The binder covers a surface of Fels-1 prophage protein made of loops, strand residues and part of a helix, with many arginines and lysines and a few acidic side chains among them. The starting design is a helical minibinder of 86 residues.

Target sequence: MSTELKEKLITLLEEQFLTAADMQNFEAVLTAKIREQGWFLQKNFTVIGLSDGRNGRVDYMVTTRTGEKCAIEADNRSPRKRSLLKLSELPAGVSGFVLLKDGKQPLRYCVNGVDVIRATQFRC

Starting binder sequence: SEYEKYEIERLLREVSIYADPEELKDIFEDAIEAKRSGASRRDIYSIAEDFRDKAISIYEDADEETKAKIGGKLARLIRLLFSYFN

Predicted starting complex, target first:
Amino acid sequence: MSTELKEKLITLLEEQFLTAADMQNFEAVLTAKIREQGWFLQKNFTVIGLSDGRNGRVDYMVTTRTGEKCAIEADNRSPRKRSLLKLSELPAGVSGFVLLKDGKQPLRYCVNGVDVIRATQFRC
Amino acid sequence: SEYEKYEIERLLREVSIYADPEELKDIFEDAIEAKRSGASRRDIYSIAEDFRDKAISIYEDADEETKAKIGGKLARLIRLLFSYFN
């Protein structure tokens, strides 16, 4: 269910930021790509009850019209420790992944059970 | 280094009066751990870029009154974080 949304989002976003201008306008481009699918994007979505005793905020939460949810953390070169914590502790039924703006690896990989992809094929 | 740490903490408290600096605090904690653990210069630079990106996002999302109150503090925070790693 939510894994299906995650895979659709990964397909939509992995290496799909094609120009330097796309990266300079990252949030607008991300928003447009998601809205074109008929999905909703919330910024700075609060996740409560994290194991470190604090609430966290994920950069983006995507919701479909049927209520499926997938969180996205946008990091630069590598997934942040805090991003991985927040994504690993999402509520049941909510998926998540890290989207790297300047990632080193060309292929999708996994850290602590969290998928990591890169937004672009080039390095700025 | 200890000066930069204190100044960063102080400025984050000042920003908290007008906006929510929680993500900046989280990234700063990553910076402290990276320095303590001897992370590579490339990894440290990535943390600094994450901090700058979030600081810019906070500024851009703020209304004009808040921008005037936090803009200088956020610019100073960015400079201090880069200095903290040197």

Every structure and outcome here is computed, so even a believable effect on binding is a prediction that has not been measured. Each trial makes one swap in the baseline, the best design so far, and is compared with it.

What does D53E do? The binder's D53, in helix 3, hydrogen-bonds to target N76 and forms a salt bridge with target K101. The swap is predicted to weaken binding, and the baseline stays. The variant has no reliable placement on the target. Glutamate keeps the charge but adds a carbon, which may put the carboxylate out of register with its two partners.

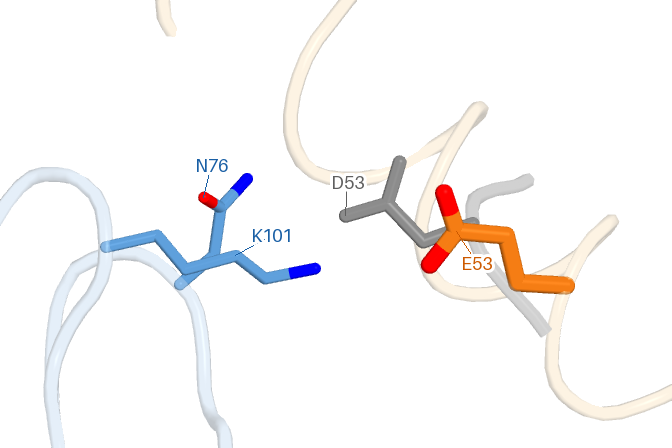
D53E beside target N76 and K101, with the old side chain in gray, the new one in orange and target residues in blue. Each close-up shows one of several predicted models, with close polar atoms joined by dashes; the discussion ignores those that don't recur across predictions.

How does K54Y fare? The binder's K54, next along helix 3, makes a salt bridge with target D59. Predicted binding weakens, so lysine stays. No dependable complex emerges, plausibly because a bulky, neutral ring cannot replace the charge pair.

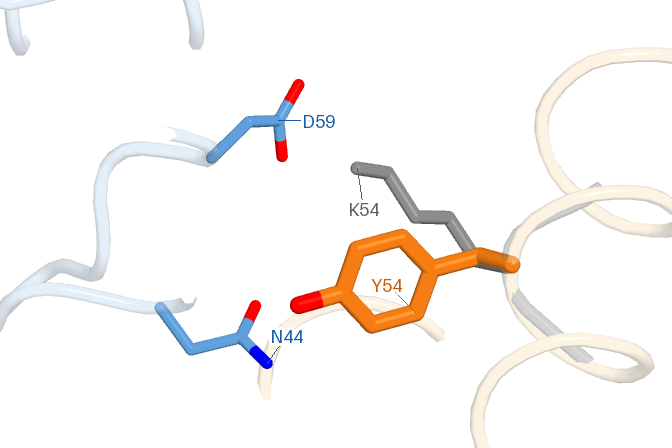
K54Y laid onto the earlier design's pose, with target N44 and D59.

What happens with D50K? The binder's D50, also in helix 3, hydrogen-bonds to target N76, including its backbone, and rests against N76 and R80, though it lies near the like-charged target D75. Weaker binding is predicted, and the swap is dropped. Its contacts are too uncertain to read. Lysine might suit D75, but it cannot accept hydrogen bonds as aspartate does, and it brings positive charge toward R80.

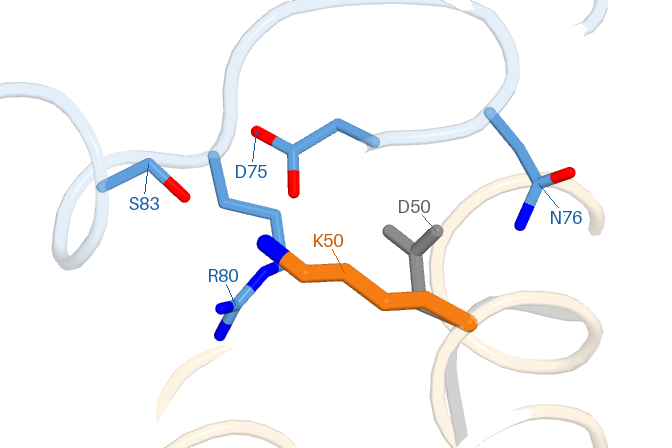
D50K laid onto the earlier design's pose, with target D75, N76, R80 and S83.

What about I27Y, in helix 2? The binder's I27 lies against target R80. Tyrosine is predicted to weaken binding and is not kept. The model finds no convincing arrangement of the two chains. Aromatic rings can stack on arginine, but this one may be too large for the space isoleucine fills.

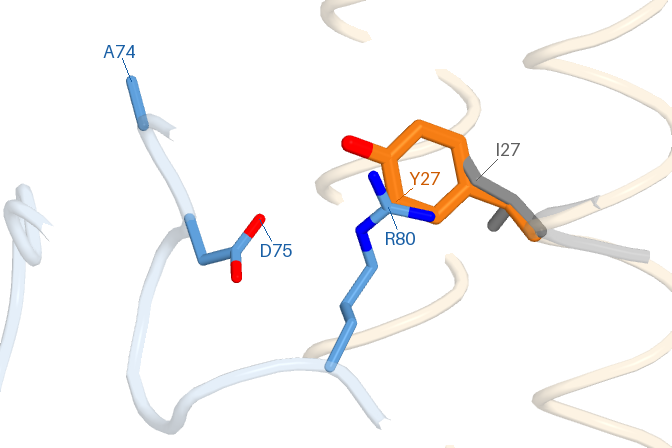
I27Y laid onto the earlier design's pose, with target A74, D75 and R80.

How does K54R compare with the baseline? Here arginine replaces the binder lysine that pairs with target D59. The prediction is weaker binding, so K54 remains. The docking is again uncertain. Since the positive charge is preserved, the site may also depend on lysine's slim shape and compact tip.

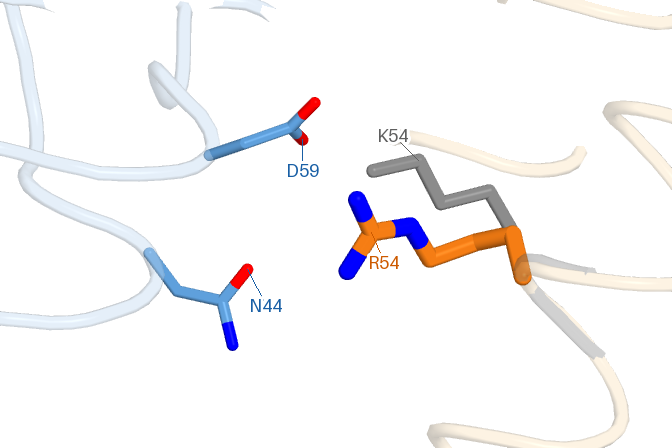
K54R laid onto the earlier design's pose, with target N44 and D59.

What follows from D53H? This replaces the binder aspartate that links target N76 and K101. Binding is predicted to weaken, leaving the baseline unchanged. No trustworthy contacts can be assigned. Histidine can hydrogen-bond, but it probably lacks both the fit and the negative charge that serve these partners.

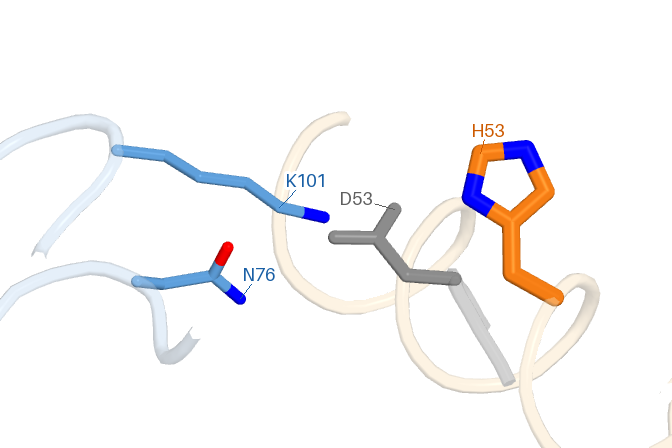
D53H with target N76 and K101.

And D50S? Serine replaces the binder aspartate that touches target N76 and R80 and sits near target D75. This swap is predicted to weaken binding and is set aside. The variant does not settle convincingly on the target. Both serine and lysine remove the like-charge pairing with D75, so aspartate's hydrogen bonds and attraction to R80 seem to outweigh that repulsion.

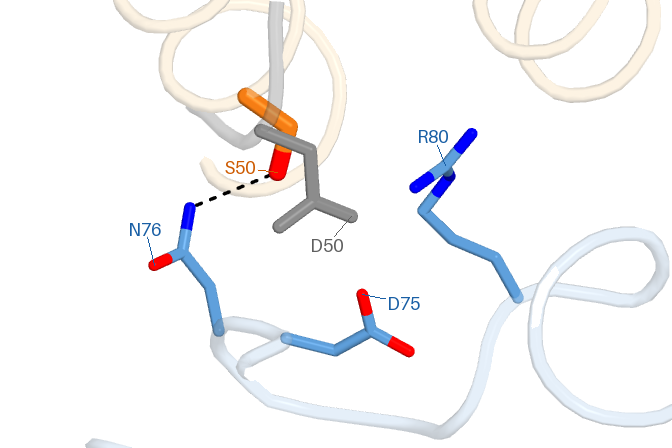
D50S with target D75, N76 and R80.

What does E22G change? The binder's E22, in the loop before helix 2, only grazes target N55 and G56. The swap is predicted to strengthen binding greatly, and it enters the baseline. G22 just brushes target R54, so direct contacts do not explain the gain. Glycine allows backbone angles that other residues resist, and it may help the loop position its neighbors.

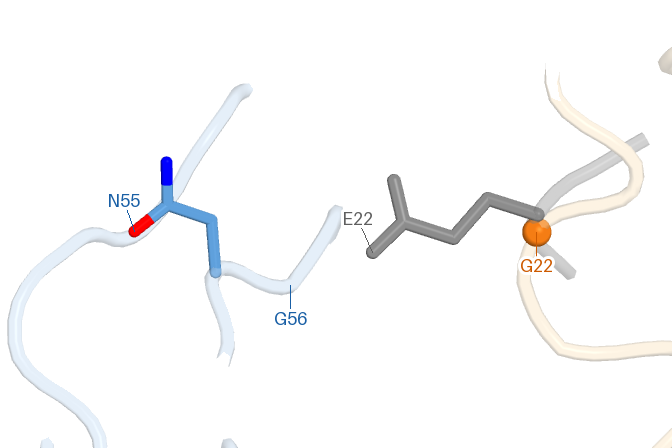
E22G with target N55 and G56.

How does D43S fare on this baseline? The binder's D43, in helix 3, forms a salt bridge with target R77. Predicted binding weakens sharply, and D43 stays. The complex can no longer be modelled with confidence. A short, neutral serine cannot make that bridge, which suggests the charge pair is an important anchor.

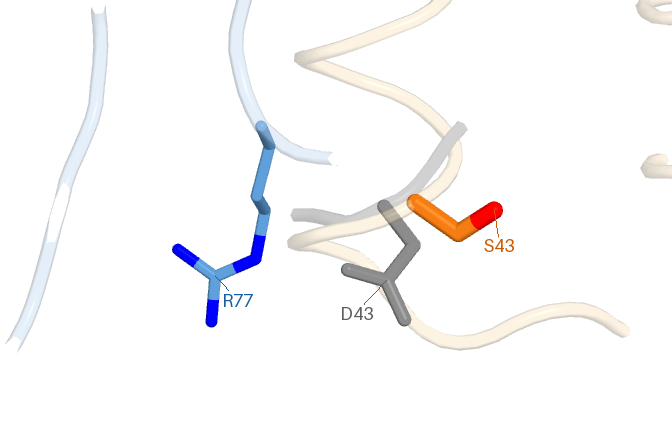
D43S laid onto the earlier design's pose, with target R77.

What is the effect of D53I? The binder's D53 still holds target N76 by a hydrogen bond and target K101 by a salt bridge. Much weaker binding is predicted, so the swap is discarded. Its placement is unreliable, and isoleucine's side chain can make neither interaction. Together with glutamate and histidine, it suggests that this position needs both aspartate's charge and its short reach.

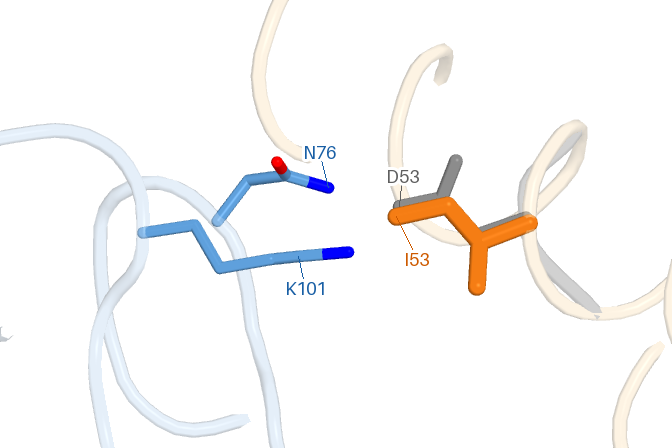
D53I laid onto the earlier design's pose, with target N76 and K101.

What happens with K54A? In the present baseline, the binder's K54 pairs with target D59 but also lies near the positive target residues R80 and K86. Alanine is predicted to weaken binding greatly and is not carried forward. No credible binding arrangement appears. Losing the salt bridge probably costs more than any relief from the nearby positive charges.

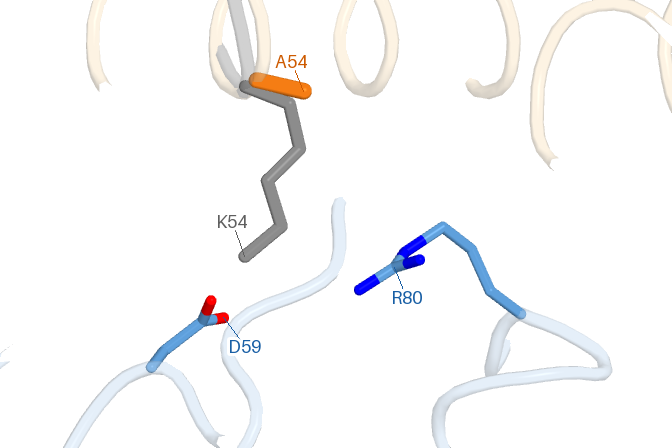
K54A laid onto the earlier design's pose, with target D59 and R80.

And K54Q? Glutamine replaces that same binder lysine, between target D59 and the target's R80 and K86. The predicted weakening is again large, and the baseline holds. The contacts cannot be resolved reliably. Glutamine is long and polar but uncharged, so the four replacements together suggest that lysine's charge and shape both matter.

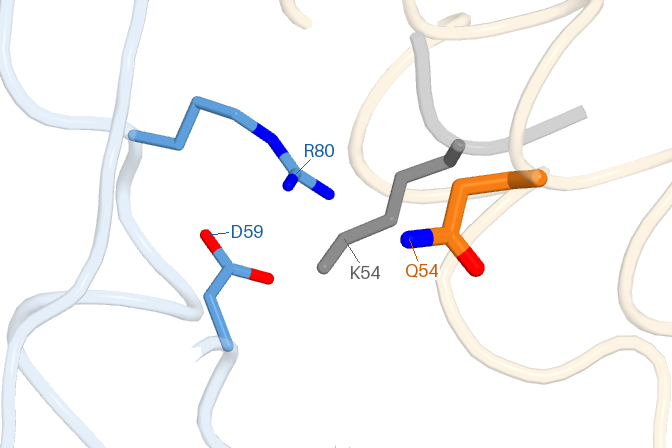
K54Q with target D59 and R80.

What does E49L do? The binder's E49, in helix 3, sits close to target D102, another negative residue. Leucine is predicted to strengthen binding and joins G22 in the baseline. L49 lightly touches target N76, and farther along the helix the binder's D61 gains a salt bridge with target R57. Removing the repulsion is a likely reason, though leucine's preference for helices and the new bridge may contribute.

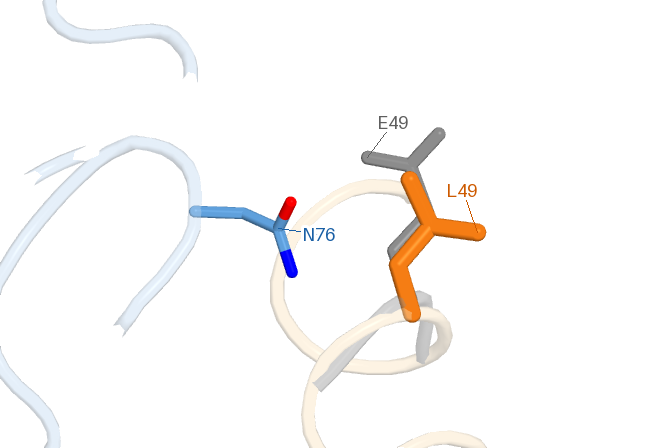
E49L with target N76.

How does D30E turn out? The binder's D30, in helix 2, forms a salt bridge with target R80 and a hydrogen bond to the backbone of target K81. Stronger binding is predicted, and E30 is carried forward. It keeps both interactions and now also nestles against R80 and K81. The extra carbon seems to add contact while leaving the carboxylate within reach of its partners.

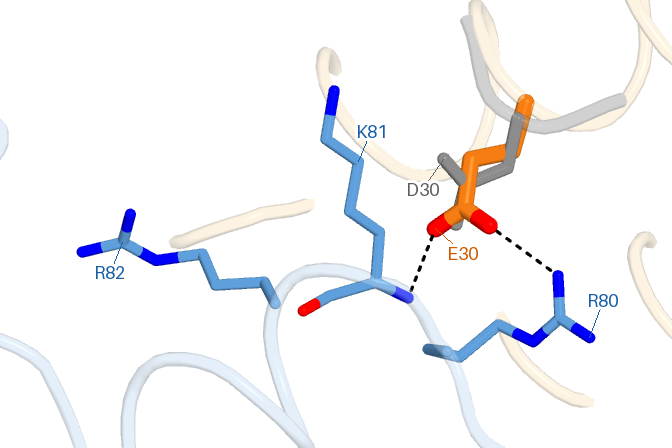
D30E with target R80, K81 and R82.

What comes of I17R? The binder's I17, in helix 1, has no lasting contact with the target. Predicted binding is essentially unchanged, so the baseline keeps isoleucine. R17 makes no consistent contact either, probably because this position lies outside the interface. The backbone of the binder's G22 gains a hydrogen bond to target R54, without an evident net benefit.

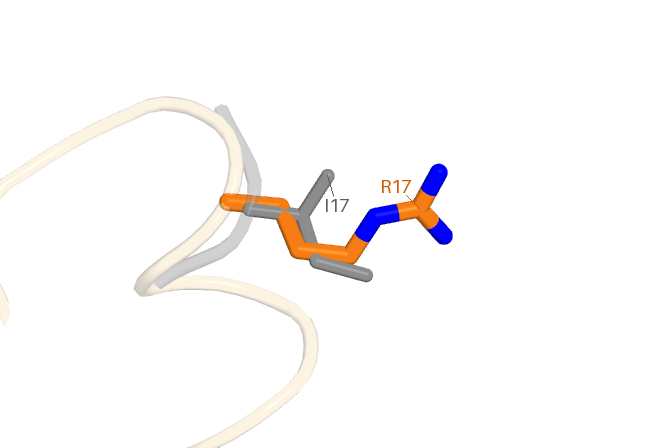
I17R, with no target residue close enough to be drawn.

What is the result of D26E? The binder's D26, in helix 2, makes a salt bridge with target R54. The swap is predicted to weaken binding, and D26 stays. E26 keeps the bridge and also leans against target R82, so the contacts do not explain the loss. A longer, more flexible side chain may simply cost more to hold in place here.

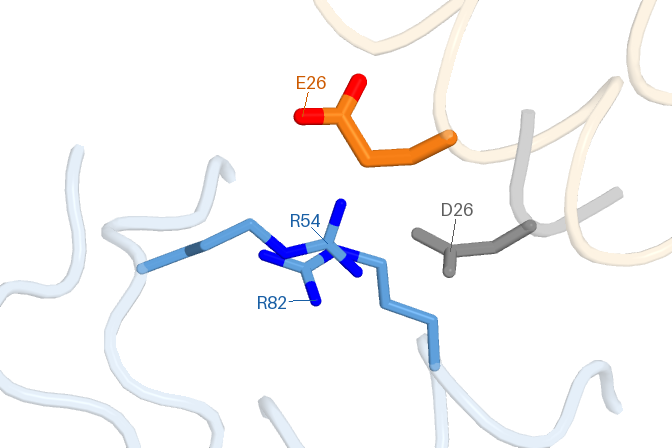
D26E with target R54 and R82.

The best design overall carries E22G+E49L+D30E. It is predicted to bind much more strongly than the starting design, and its interface is modelled with confidence.

Final binder sequence: SEYEKYEIERLLREVSIYADPGELKDIFEEAIEAKRSGASRRDIYSIALDFRDKAISIYEDADEETKAKIGGKLARLIRLLFSYFN

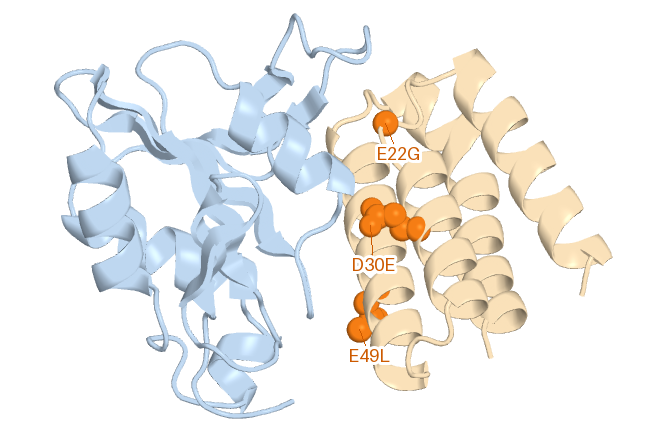
The whole final complex, with the target in pale blue, the binder in pale orange and side chains that differ from the start as orange spheres.

For this target, the predictions favor a binder with precisely placed acidic side chains. In helix 3, they favor D43 against target R77 and K104, D50 against target N76 and R80, and D53 against target N76 and K101. Beside these, the binder's K54 pairs with target D59 and E73, and lysine is preferred to every replacement tried, including arginine.

In helix 2, the predictions favor the longer glutamate at binder position 30, facing target R80 and K81, the shorter aspartate at 26, facing target R54, and isoleucine over tyrosine at 27. They also favor glycine at binder loop position 22 and a neutral leucine at 49, where glutamate sits near target D102.

They argue against removing the helix 3 salt bridges, or giving up D50's hydrogen bonds to escape one nearby like charge. They also caution against treating swaps of the same charge as interchangeable: lengthening aspartate to glutamate is predicted to strengthen binding at binder position 30 but weaken it at 26 and 53.